# Substitutions in an antibody Fv modelled against an excisionase family protein

The starting design was an antibody Fv that could not be placed with confidence on its target, an excisionase family DNA-binding protein from Halalkalibacter oceani. All structures and binding outcomes described here were computed, and none was measured.

Target sequence: MYVTVAELAEYLELPEAYLQQQIQLGHIKAFHDGKQQLINRDQFMWHKEQLDVKRKQLAAEMEEPLPEDWDAKDED

Starting design: VH: QVQLVQSGAEVKKPGSSVKVSCKASGYSFEYRVINWVRQAPGQGLEWIGQIDLYIDDINYNAKFQGRVTITVDKSTTTAYMELSSLRSEDTAVYFCAGSQVPTGGIGMHYWGQGTTVTVSS VL: DIQMTQSPSSLSASVGDRVTITCKASQDISDYLAWYQQKPGKAPKFLIYYADNLAWGVPDRFSGSGSGTDFTLTISSLQPEDFATYFCQQARSNPFTFGQGTKLEIK

In silico complex, binder last:
């Protein structure tokens, strides 16, 4: 799935400026479709999995109610 | 530009401990994953463990569990690896190696120069 | 632990040759594979991540391929500076194991 840098930043919970720097350094592969820069989001599944595990751990430790759509959307 | 600079060579006796430092330079230290890897003379690479500074998580290779401690001092951007109960087979070059989120633990982008630890009676 | 087995353990080749090094994982690691180059007395140098992505500044004569359990590093036209030992490494699960290495000697 290809996304913009802004969409990737929201998905990974990382600053857009940081992701732009990683693209400029060649740590993240991006391509340009003639309109905008696009990134294949699927290459970051490991980070997303680790982030979701940590969010679930922290929610359980704080005894906070889990978000209503936690299991359905897998969002932060 | 990211650089990792390690502490100098050490000669240790069996049963003692060694603490190797790894000072990171550059920006975005809070998005780093710092790995520790060793290489015995004439042998391949062995992963010891890592600290992920973004999710605040430490992982060890079970082979070293109970003998290794990875710590970080964020004010000096320095990671440490301490290996205790040293044996002659712990003689190796010890590397710190960094990656950045979101690439996670895949690919160690920057390597320190290595620290030679010699364990001899 | 996931075992990483490289083939060959060593090889000799001439400048200009196409060289292929393989890496096999003992279980599925998807594309969570990196390649490194190491010269004697030096730290490893990062070459490839996610099986087929070239690291910054790596010459395009290097390429990687594969997914699952079978992976390949290719040097399309061998140069004198490519004399080194090459390691693969999986990052799918702890411990993040390395292959035993492939020593490339230039004739």
């Amino acid at each position: 799935m290809y996304v913009t840098v802004a969409e990737l930043a929201e998905y990974l919970e990382l600053p857009e400026a940081y992701l732009q720097q990683q693209i400029q350094l060649g740590h993240i592969k991006a391509f340009h479709d003639g309109k905008q820069q696009l990134i294949n989001r699927d290459q970051f599944m490991w980070h997303k999995e680790q982030l979701d595990v940590k969010r679930k751990q922290l929610a359980a430790e704080m005894e906070e109610p889990l978000p209503e759509d936690w299991d359905a959307k897998d969002e932060d | 530009q990211v650089q990792l600079v390690q502490s100098g060579a050490e000669v240790k006796k069996p049963g003692s401990s060694v603490k190797v430092s790894c000072k990171a330079s550059g920006y975005s230290f809070e998005y780093r994953v710092i790995n520790w890897v060793r290489q015995a003379p004439g042998q391949g690479l062995e992963w010891i463990g890592q600290i992920d500074l973004y999710i605040d998580d430490i992982n060890y290779n079970a082979k070293f569990q109970g003998r290794v401690t990875i710590t970080v001092d964020k004010s000096t951007t320095t990671a440490y690896m301490e290996l205790s109960s040293l044996r002659s087979e712990d003689t190796a070059v010890y590397f710190c190696a960094g990656s950045q989120v979101p690439t996670g633990g895949i690919g160690m982008h920057y390597w320190g120069q290595g620290t030679t630890v010699t364990v001899s009676s | 632990d996931i075992q990483m087995t490289q083939s060959p353990s060593s090889l000799s080749a001439s400048v200009g040759d196409r060289v292929t090094i393989t890496c096999k994982a003992s279980q599925d690691i998807s594309d969570y594979l990196a390649w490194y180059q190491q010269k004697p007395g030096k730290a490893p140098k990062f070459l490839i991540y996610y099986a087929d992505n070239l690291a910054w500044g790596v010459p395009d004569r290097f390429s990687g391929s594969g997914s699952g359990t079978d992976f390949t590093l290719t040097i399309s036209s061998l140069q004198p500076e490519d004399f080194a030992t090459y390691f693969c490494q999986q990052a799918r699960s702890n411990p993040f194991t390395f292959g035993q290495g492939t020593k490339l000697e230039i004739k």

Binder residues are marked HC (heavy chain) or LC (light chain) and numbered sequentially along each chain; unmarked residues belong to the target. A script chose the substitutions, and each variant was built on and compared with the best design so far, called the current lead.

## CDR-H3 and the surrounding loops

HC Q100E/I106F was predicted to bind better than the starting design. The Fv now had a defined pose, in which HC Glu100 formed a hydrogen bond with target Gln22 and HC Phe106 lay against Trp46. A hydrogen-bond acceptor and an aromatic ring may together have helped to seat CDR-H3, although their contributions were not separated. This variant became the current lead.

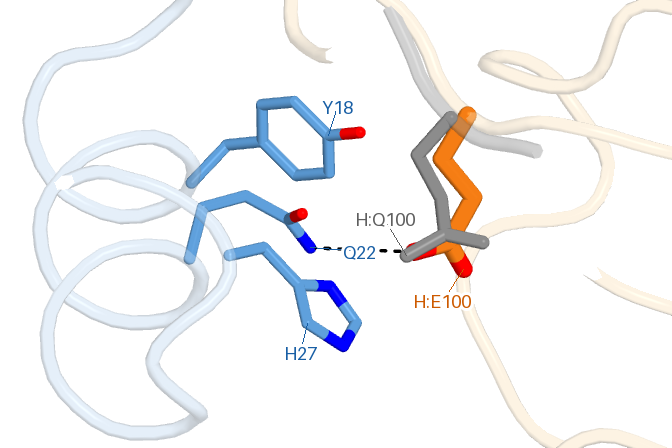
HC Q100E is shown with the old side chain in gray, the new one in orange, and target Tyr18, Gln22 and His27 in blue. In every panel, a dashed line is a polar contact in that particular model; the discussion ignores those that don't recur across predictions.

Computed binding went down with HC Y27I/F106L plus LC A91W. In the current lead, HC Tyr27 in CDR-H1 had rested on target Gln21 and Leu25, while Trp46 met both the HC Phe106 ring and the backbone of LC Ala91. The variant gave no reliable pose, so the loss of two rings could not be distinguished from possible crowding by the new tryptophan. It was discarded.

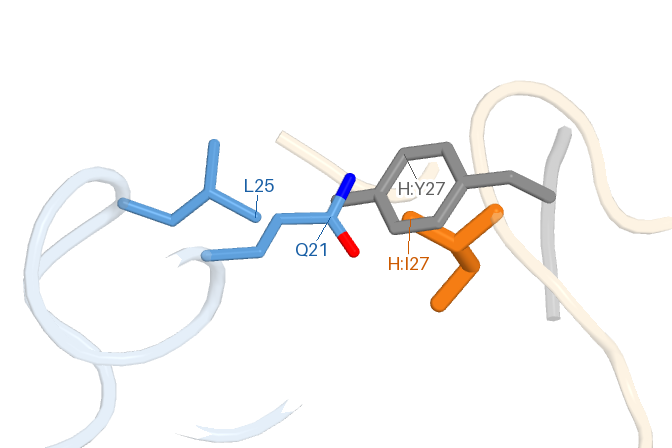
HC Y27I is shown with target Gln21 and Leu25.

LC Y32R was inferior by the score and was not kept. The CDR-L1 tyrosine had packed against target Trp46 and hydrogen-bonded to Glu49. Arginine could in principle pair with that glutamate, but the variant could not be confidently positioned, suggesting that a flexible cation was a poor substitute for the ring and its hydroxyl.

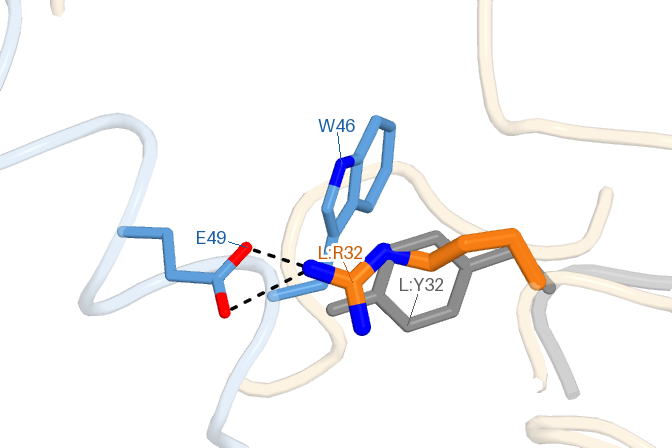
LC Y32R is shown with target Trp46 and Glu49.

With HC P102V, predicted affinity increased greatly. The CDR-H3 proline had contacted target Leu12, Leu14, Leu19, Phe44 and His47. Valine kept Leu14, Leu19 and Phe44 and exchanged the others for Tyr18 and Ile28. Nearby, HC Glu100 gained a hydrogen bond to Tyr18 and packing against Tyr18 and Gln22, while HC Ser28 left Tyr18. The branched side chain probably suited this hydrophobic patch, and release from proline's backbone constraint may have let the loop settle. The substitution was carried forward.

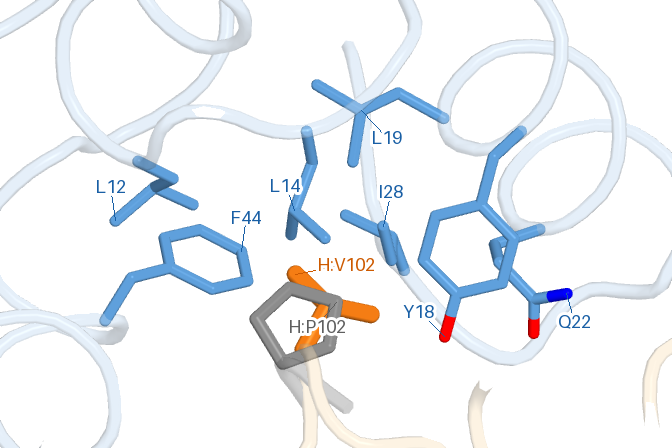
HC P102V is shown with target Leu12, Leu14, Tyr18, Leu19, Gln22, Ile28 and Phe44.

The combination of HC V101I/G104A and LC R92Y was expected to be a weaker binder. HC Val101 had packed against target Leu14 and Tyr18, with a backbone hydrogen bond to the latter; isoleucine retained only Leu14. HC Ala104 made a backbone hydrogen bond to His47, where glycine had merely grazed Trp46. In CDR-L3, the salt bridge from LC Arg92 to Glu49 gave way to a backbone hydrogen bond with Trp46, and several CDR-H2 contacts also disappeared. The new bonds apparently did not offset these losses, and the current lead stood.

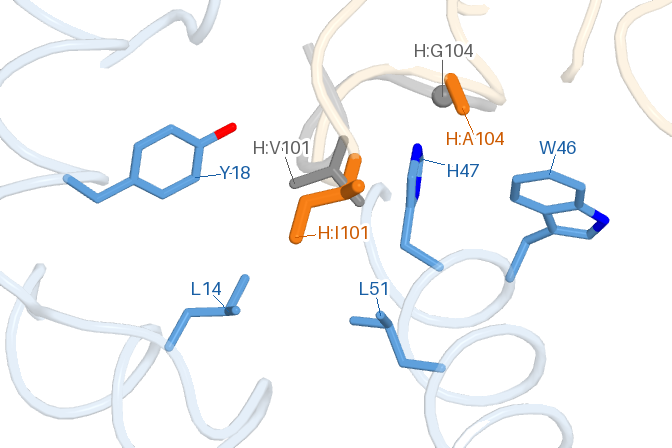
HC V101I/G104A is shown with target Leu14, Tyr18, Trp46, His47 and Leu51.

## CDR-H3 and the light-chain flank

HC G104S with LC Y50R was superior by the score and became the current lead. HC Ser104 only brushed target Trp46 and His47, much as glycine had brushed Trp46. In CDR-L2, LC Arg50 retained the tyrosine's packing against Gln43 but lacked its hydrogen bond to the Asp42 backbone, and LC Tyr32 lost a bond to the Trp46 backbone. These contacts did not explain the improvement.

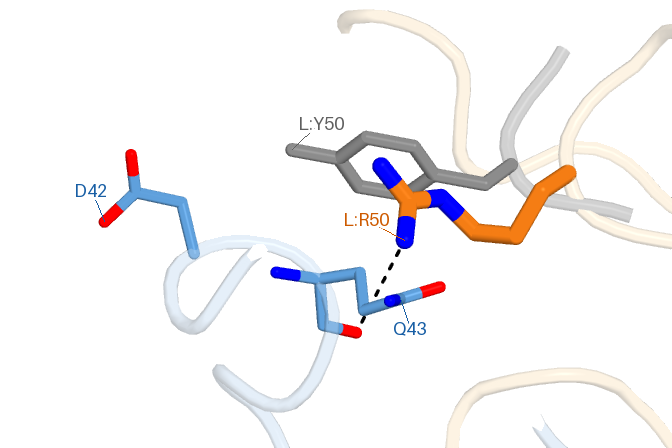
LC Y50R is shown with target Asp42 and Gln43.

Predicted affinity decreased sharply for HC E100D with LC R92Y. HC Glu100 had hydrogen-bonded to target Tyr18 and packed against Tyr18 and Gln22, whereas aspartate, one methylene shorter, engaged only Gln22. LC Tyr92 made no persistent contact to replace the Glu49 salt bridge, and HC Ile55 left His47 and Gln50. Shorter reach and the missing charge pair were both plausible causes. LC R92Y had now appeared in two rejected variants, though never alone.

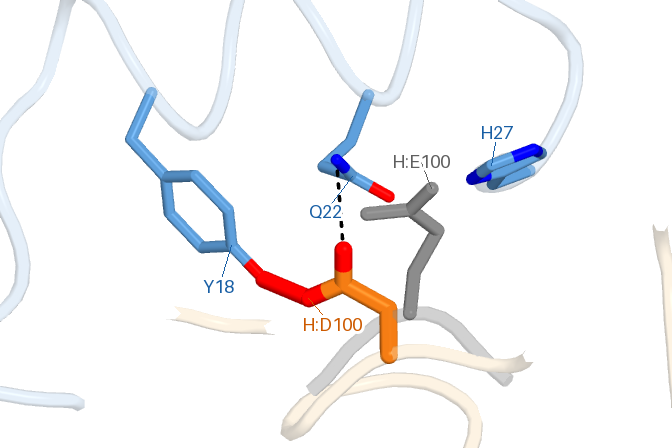
HC E100D is shown with target Tyr18, Gln22 and His27.

The framework substitution LC Y49T was predicted to bind far worse and was dropped. The tyrosine had only skimmed target His27 and Lys29, and threonine had no lasting contact. Across the interface, however, HC Glu100 lost its packing against Tyr18, HC Ile55 separated from His47 and Gln50, and HC Val101 picked up His47. The framework ring may therefore have acted indirectly, by supporting the binding loops.

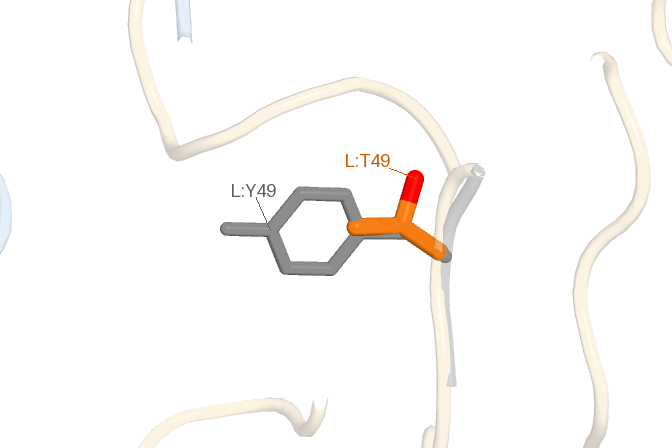
LC Y49T is shown with the old binder laid onto the new pose and no target residue near enough to draw.

## The heavy-chain loops and CDR-L2

Computed binding went up with HC Y27F/Y54F plus the reversion LC R50Y. HC Phe27 packed against target Gln21, where tyrosine had by then made only a glancing contact with His27. HC Phe54 in CDR-H2 stayed on Leu14 but, lacking the hydroxyl, lost the hydrogen bond to the Glu13 backbone. LC Tyr50 covered Asp42 as well as the Gln43 that arginine had touched. In addition, HC Thr103 reached His27 and LC Tyr32 reached Gln43. Broader packing may have outweighed the lost bond, and all three substitutions entered the current lead without individual credit.

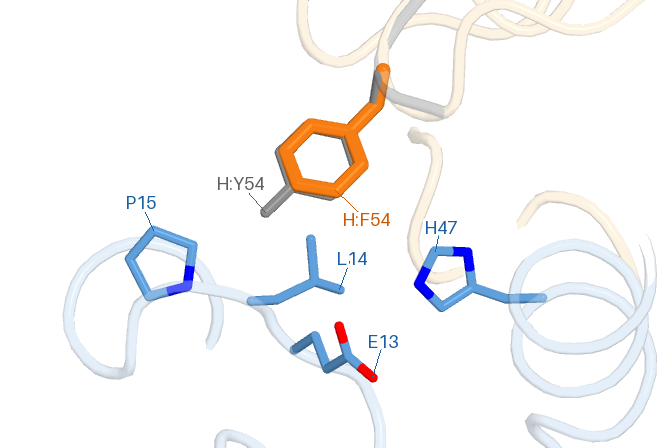
HC Y54F is shown with target Glu13, Leu14, Pro15 and His47.

HC D57R/G105Y was markedly inferior by the score. HC Asp57 had been at the margin of target Lys54 and Gln57, and HC Gly105 at that of Trp46. The arginine formed a salt bridge with Glu61, while the tyrosine packed against Trp46, His47 and Gln50 and bonded to His47 through its backbone. However, the pose shifted, parting HC Gln50 from Trp46 and HC Ile55 from His47. The larger side chains seemed to gain contacts at the expense of the overall fit, and neither was retained.

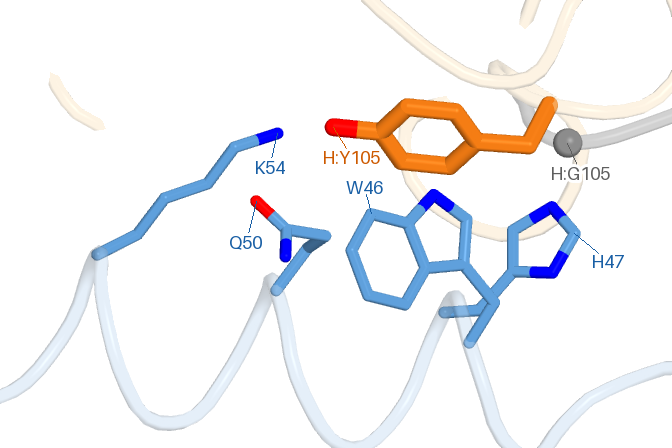
HC G105Y is shown with target Trp46, His47, Gln50 and Lys54.

A much weaker binder was expected from HC Y31W. In CDR-H1, tryptophan met the same target residues as tyrosine: Leu14, Pro15 and Tyr18. Elsewhere, HC Gln50 lost its hydrogen bond and packing with Trp46 and HC Ile55 lost His47, although HC Asp57 gained a salt bridge with Lys54. Accommodating the larger indole may have disturbed CDR-H2, and the tyrosine was kept.

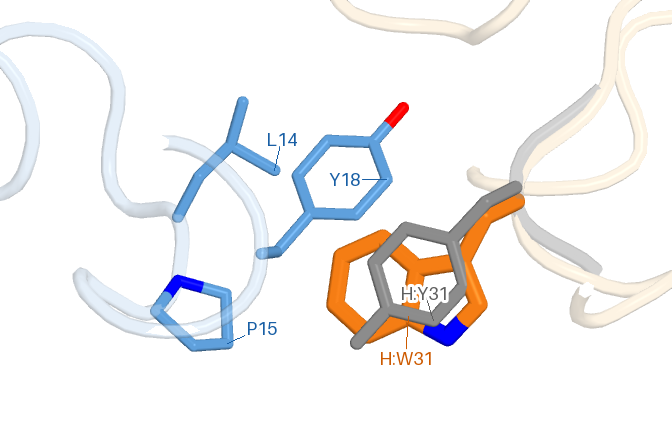
HC Y31W is shown with target Leu14, Pro15 and Tyr18.

For HC F106W, predicted affinity decreased. Tryptophan preserved the phenylalanine's contacts, now with target Gln43 and Phe44, and added Ile28 and a hydrogen bond to the Gln43 backbone. Meanwhile, HC Gln50 disengaged from Trp46, and HC Asn59 lost its hydrogen bond to target Gln50. The local gain appeared to cost more in CDR-H2, leaving the current lead unchanged.

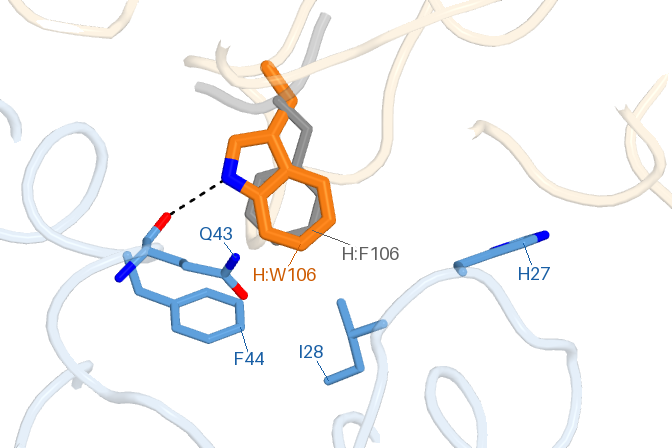
HC F106W is shown with target His27, Ile28, Gln43 and Phe44.

HC D56H together with LC Y50S was predicted to bind much worse. HC His56 kept the backbone hydrogen bond that aspartate had made to target Lys54, but LC Ser50 had no stable contact in place of the ring's packing against Asp42 and Gln43. The hydrogen bonds from HC Gln50 and HC Asn59 were also lost. Either the missing ring or the removal of a negative charge near Lys54 could have contributed, and the pair was set aside.

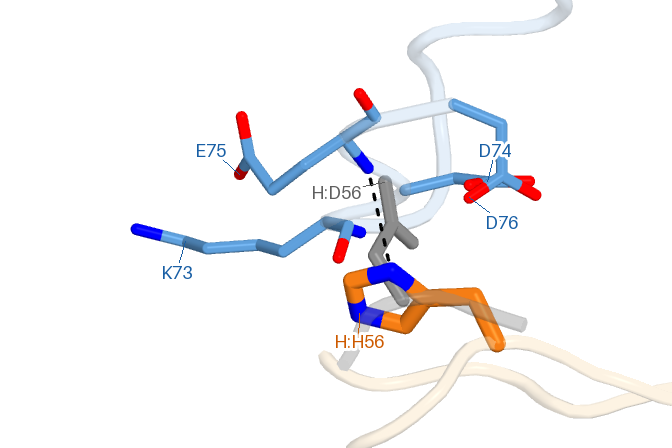
HC D56H is shown with target Lys73, Asp74, Glu75 and Asp76.

## Around the CDR-H3 tip

Computed binding went down steeply with HC V101M, which was rejected. Valine had lain against target Leu14 and Tyr18, its backbone bonded to Tyr18, whereas methionine yielded no trustworthy pose. Its longer, flexible side chain may not have fitted, a reading consistent with the earlier variant that included isoleucine here.

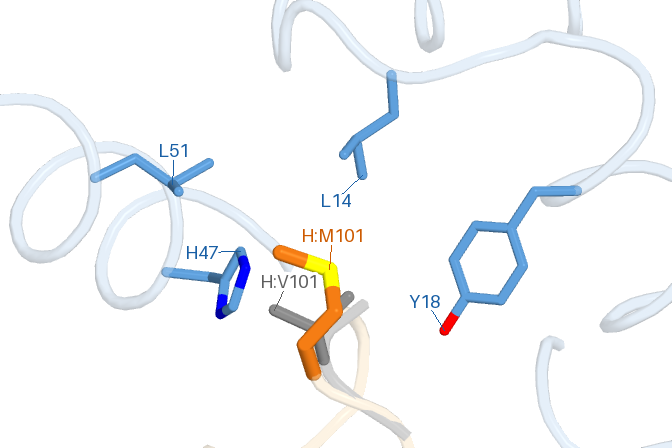
HC V101M is shown with target Leu14, Tyr18, His47 and Leu51.

HC F27I/T103R with LC S93K was far inferior by the score. HC Phe27 had packed against target Gln21 and HC Thr103 against His27, while LC Ser93 had scarcely reached Trp46. The variant could not be placed reliably, so no contacts showed whether ring loss or the long cationic side chains were responsible. It was not adopted.

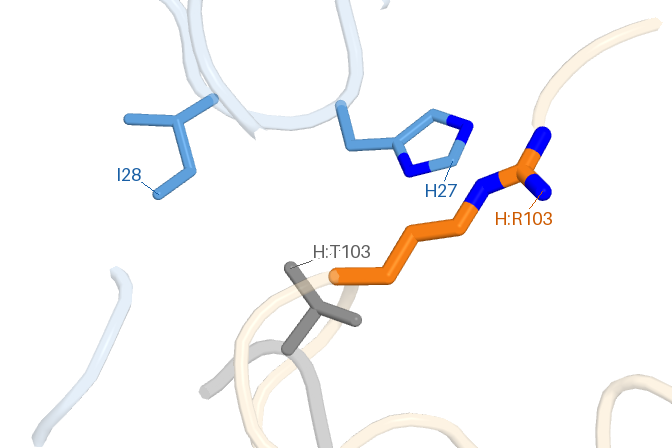
HC T103R is shown with target His27 and Ile28.

## The whole interface

The best design carried HC Y27F/Y54F/Q100E/P102V/G104S/I106F and the original light chain. It had a confidently modelled interface and was predicted to bind far better than the starting design.

Final design: VH: QVQLVQSGAEVKKPGSSVKVSCKASGFSFEYRVINWVRQAPGQGLEWIGQIDLFIDDINYNAKFQGRVTITVDKSTTTAYMELSSLRSEDTAVYFCAGSEVVTSGFGMHYWGQGTTVTVSS VL: DIQMTQSPSSLSASVGDRVTITCKASQDISDYLAWYQQKPGKAPKFLIYYADNLAWGVPDRFSGSGSGTDFTLTISSLQPEDFATYFCQQARSNPFTFGQGTKLEIK

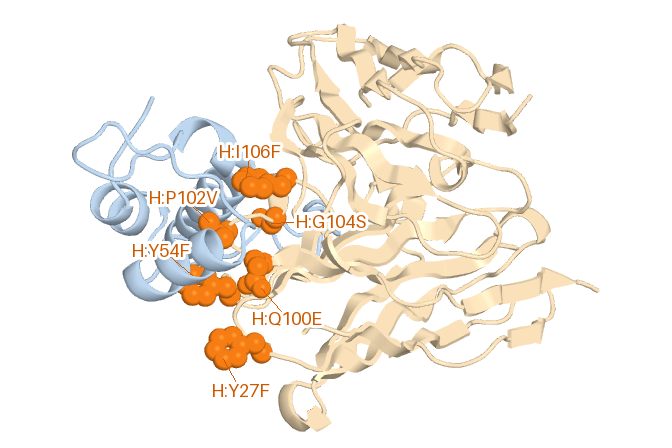
The final complex is shown with the target in pale blue, the binder in pale orange, and side chains that differ from the start as orange spheres.

The predictions favored compact, branched side chains at HC Val101 and HC Val102, facing the hydrophobic patch of target Leu14, Tyr18, Leu19, Ile28 and Phe44. Beside them, HC Glu100 had the length to bond with Tyr18. Single aromatic rings suited the surroundings: HC Phe27 on Gln21, HC Tyr31 and HC Phe54 near Leu14, and HC Phe106, LC Tyr32 and LC Tyr50 along Asp42 to Met45. Farther along that helix, the preferred pose used the charge of LC Arg92 at Glu49, the ring of LC Phe96 at Trp46, the amides of HC Gln50 and HC Asn59 at Trp46 and target Gln50, and aliphatic HC Ile55 between His47 and Lys54.

The predictions disfavored tryptophan at HC 31 or HC 106, methionine at HC 101, arginine at LC 32 and threonine at LC 49. Added local contacts generally did not compensate when CDR-H2 lost its existing contacts with the target helix.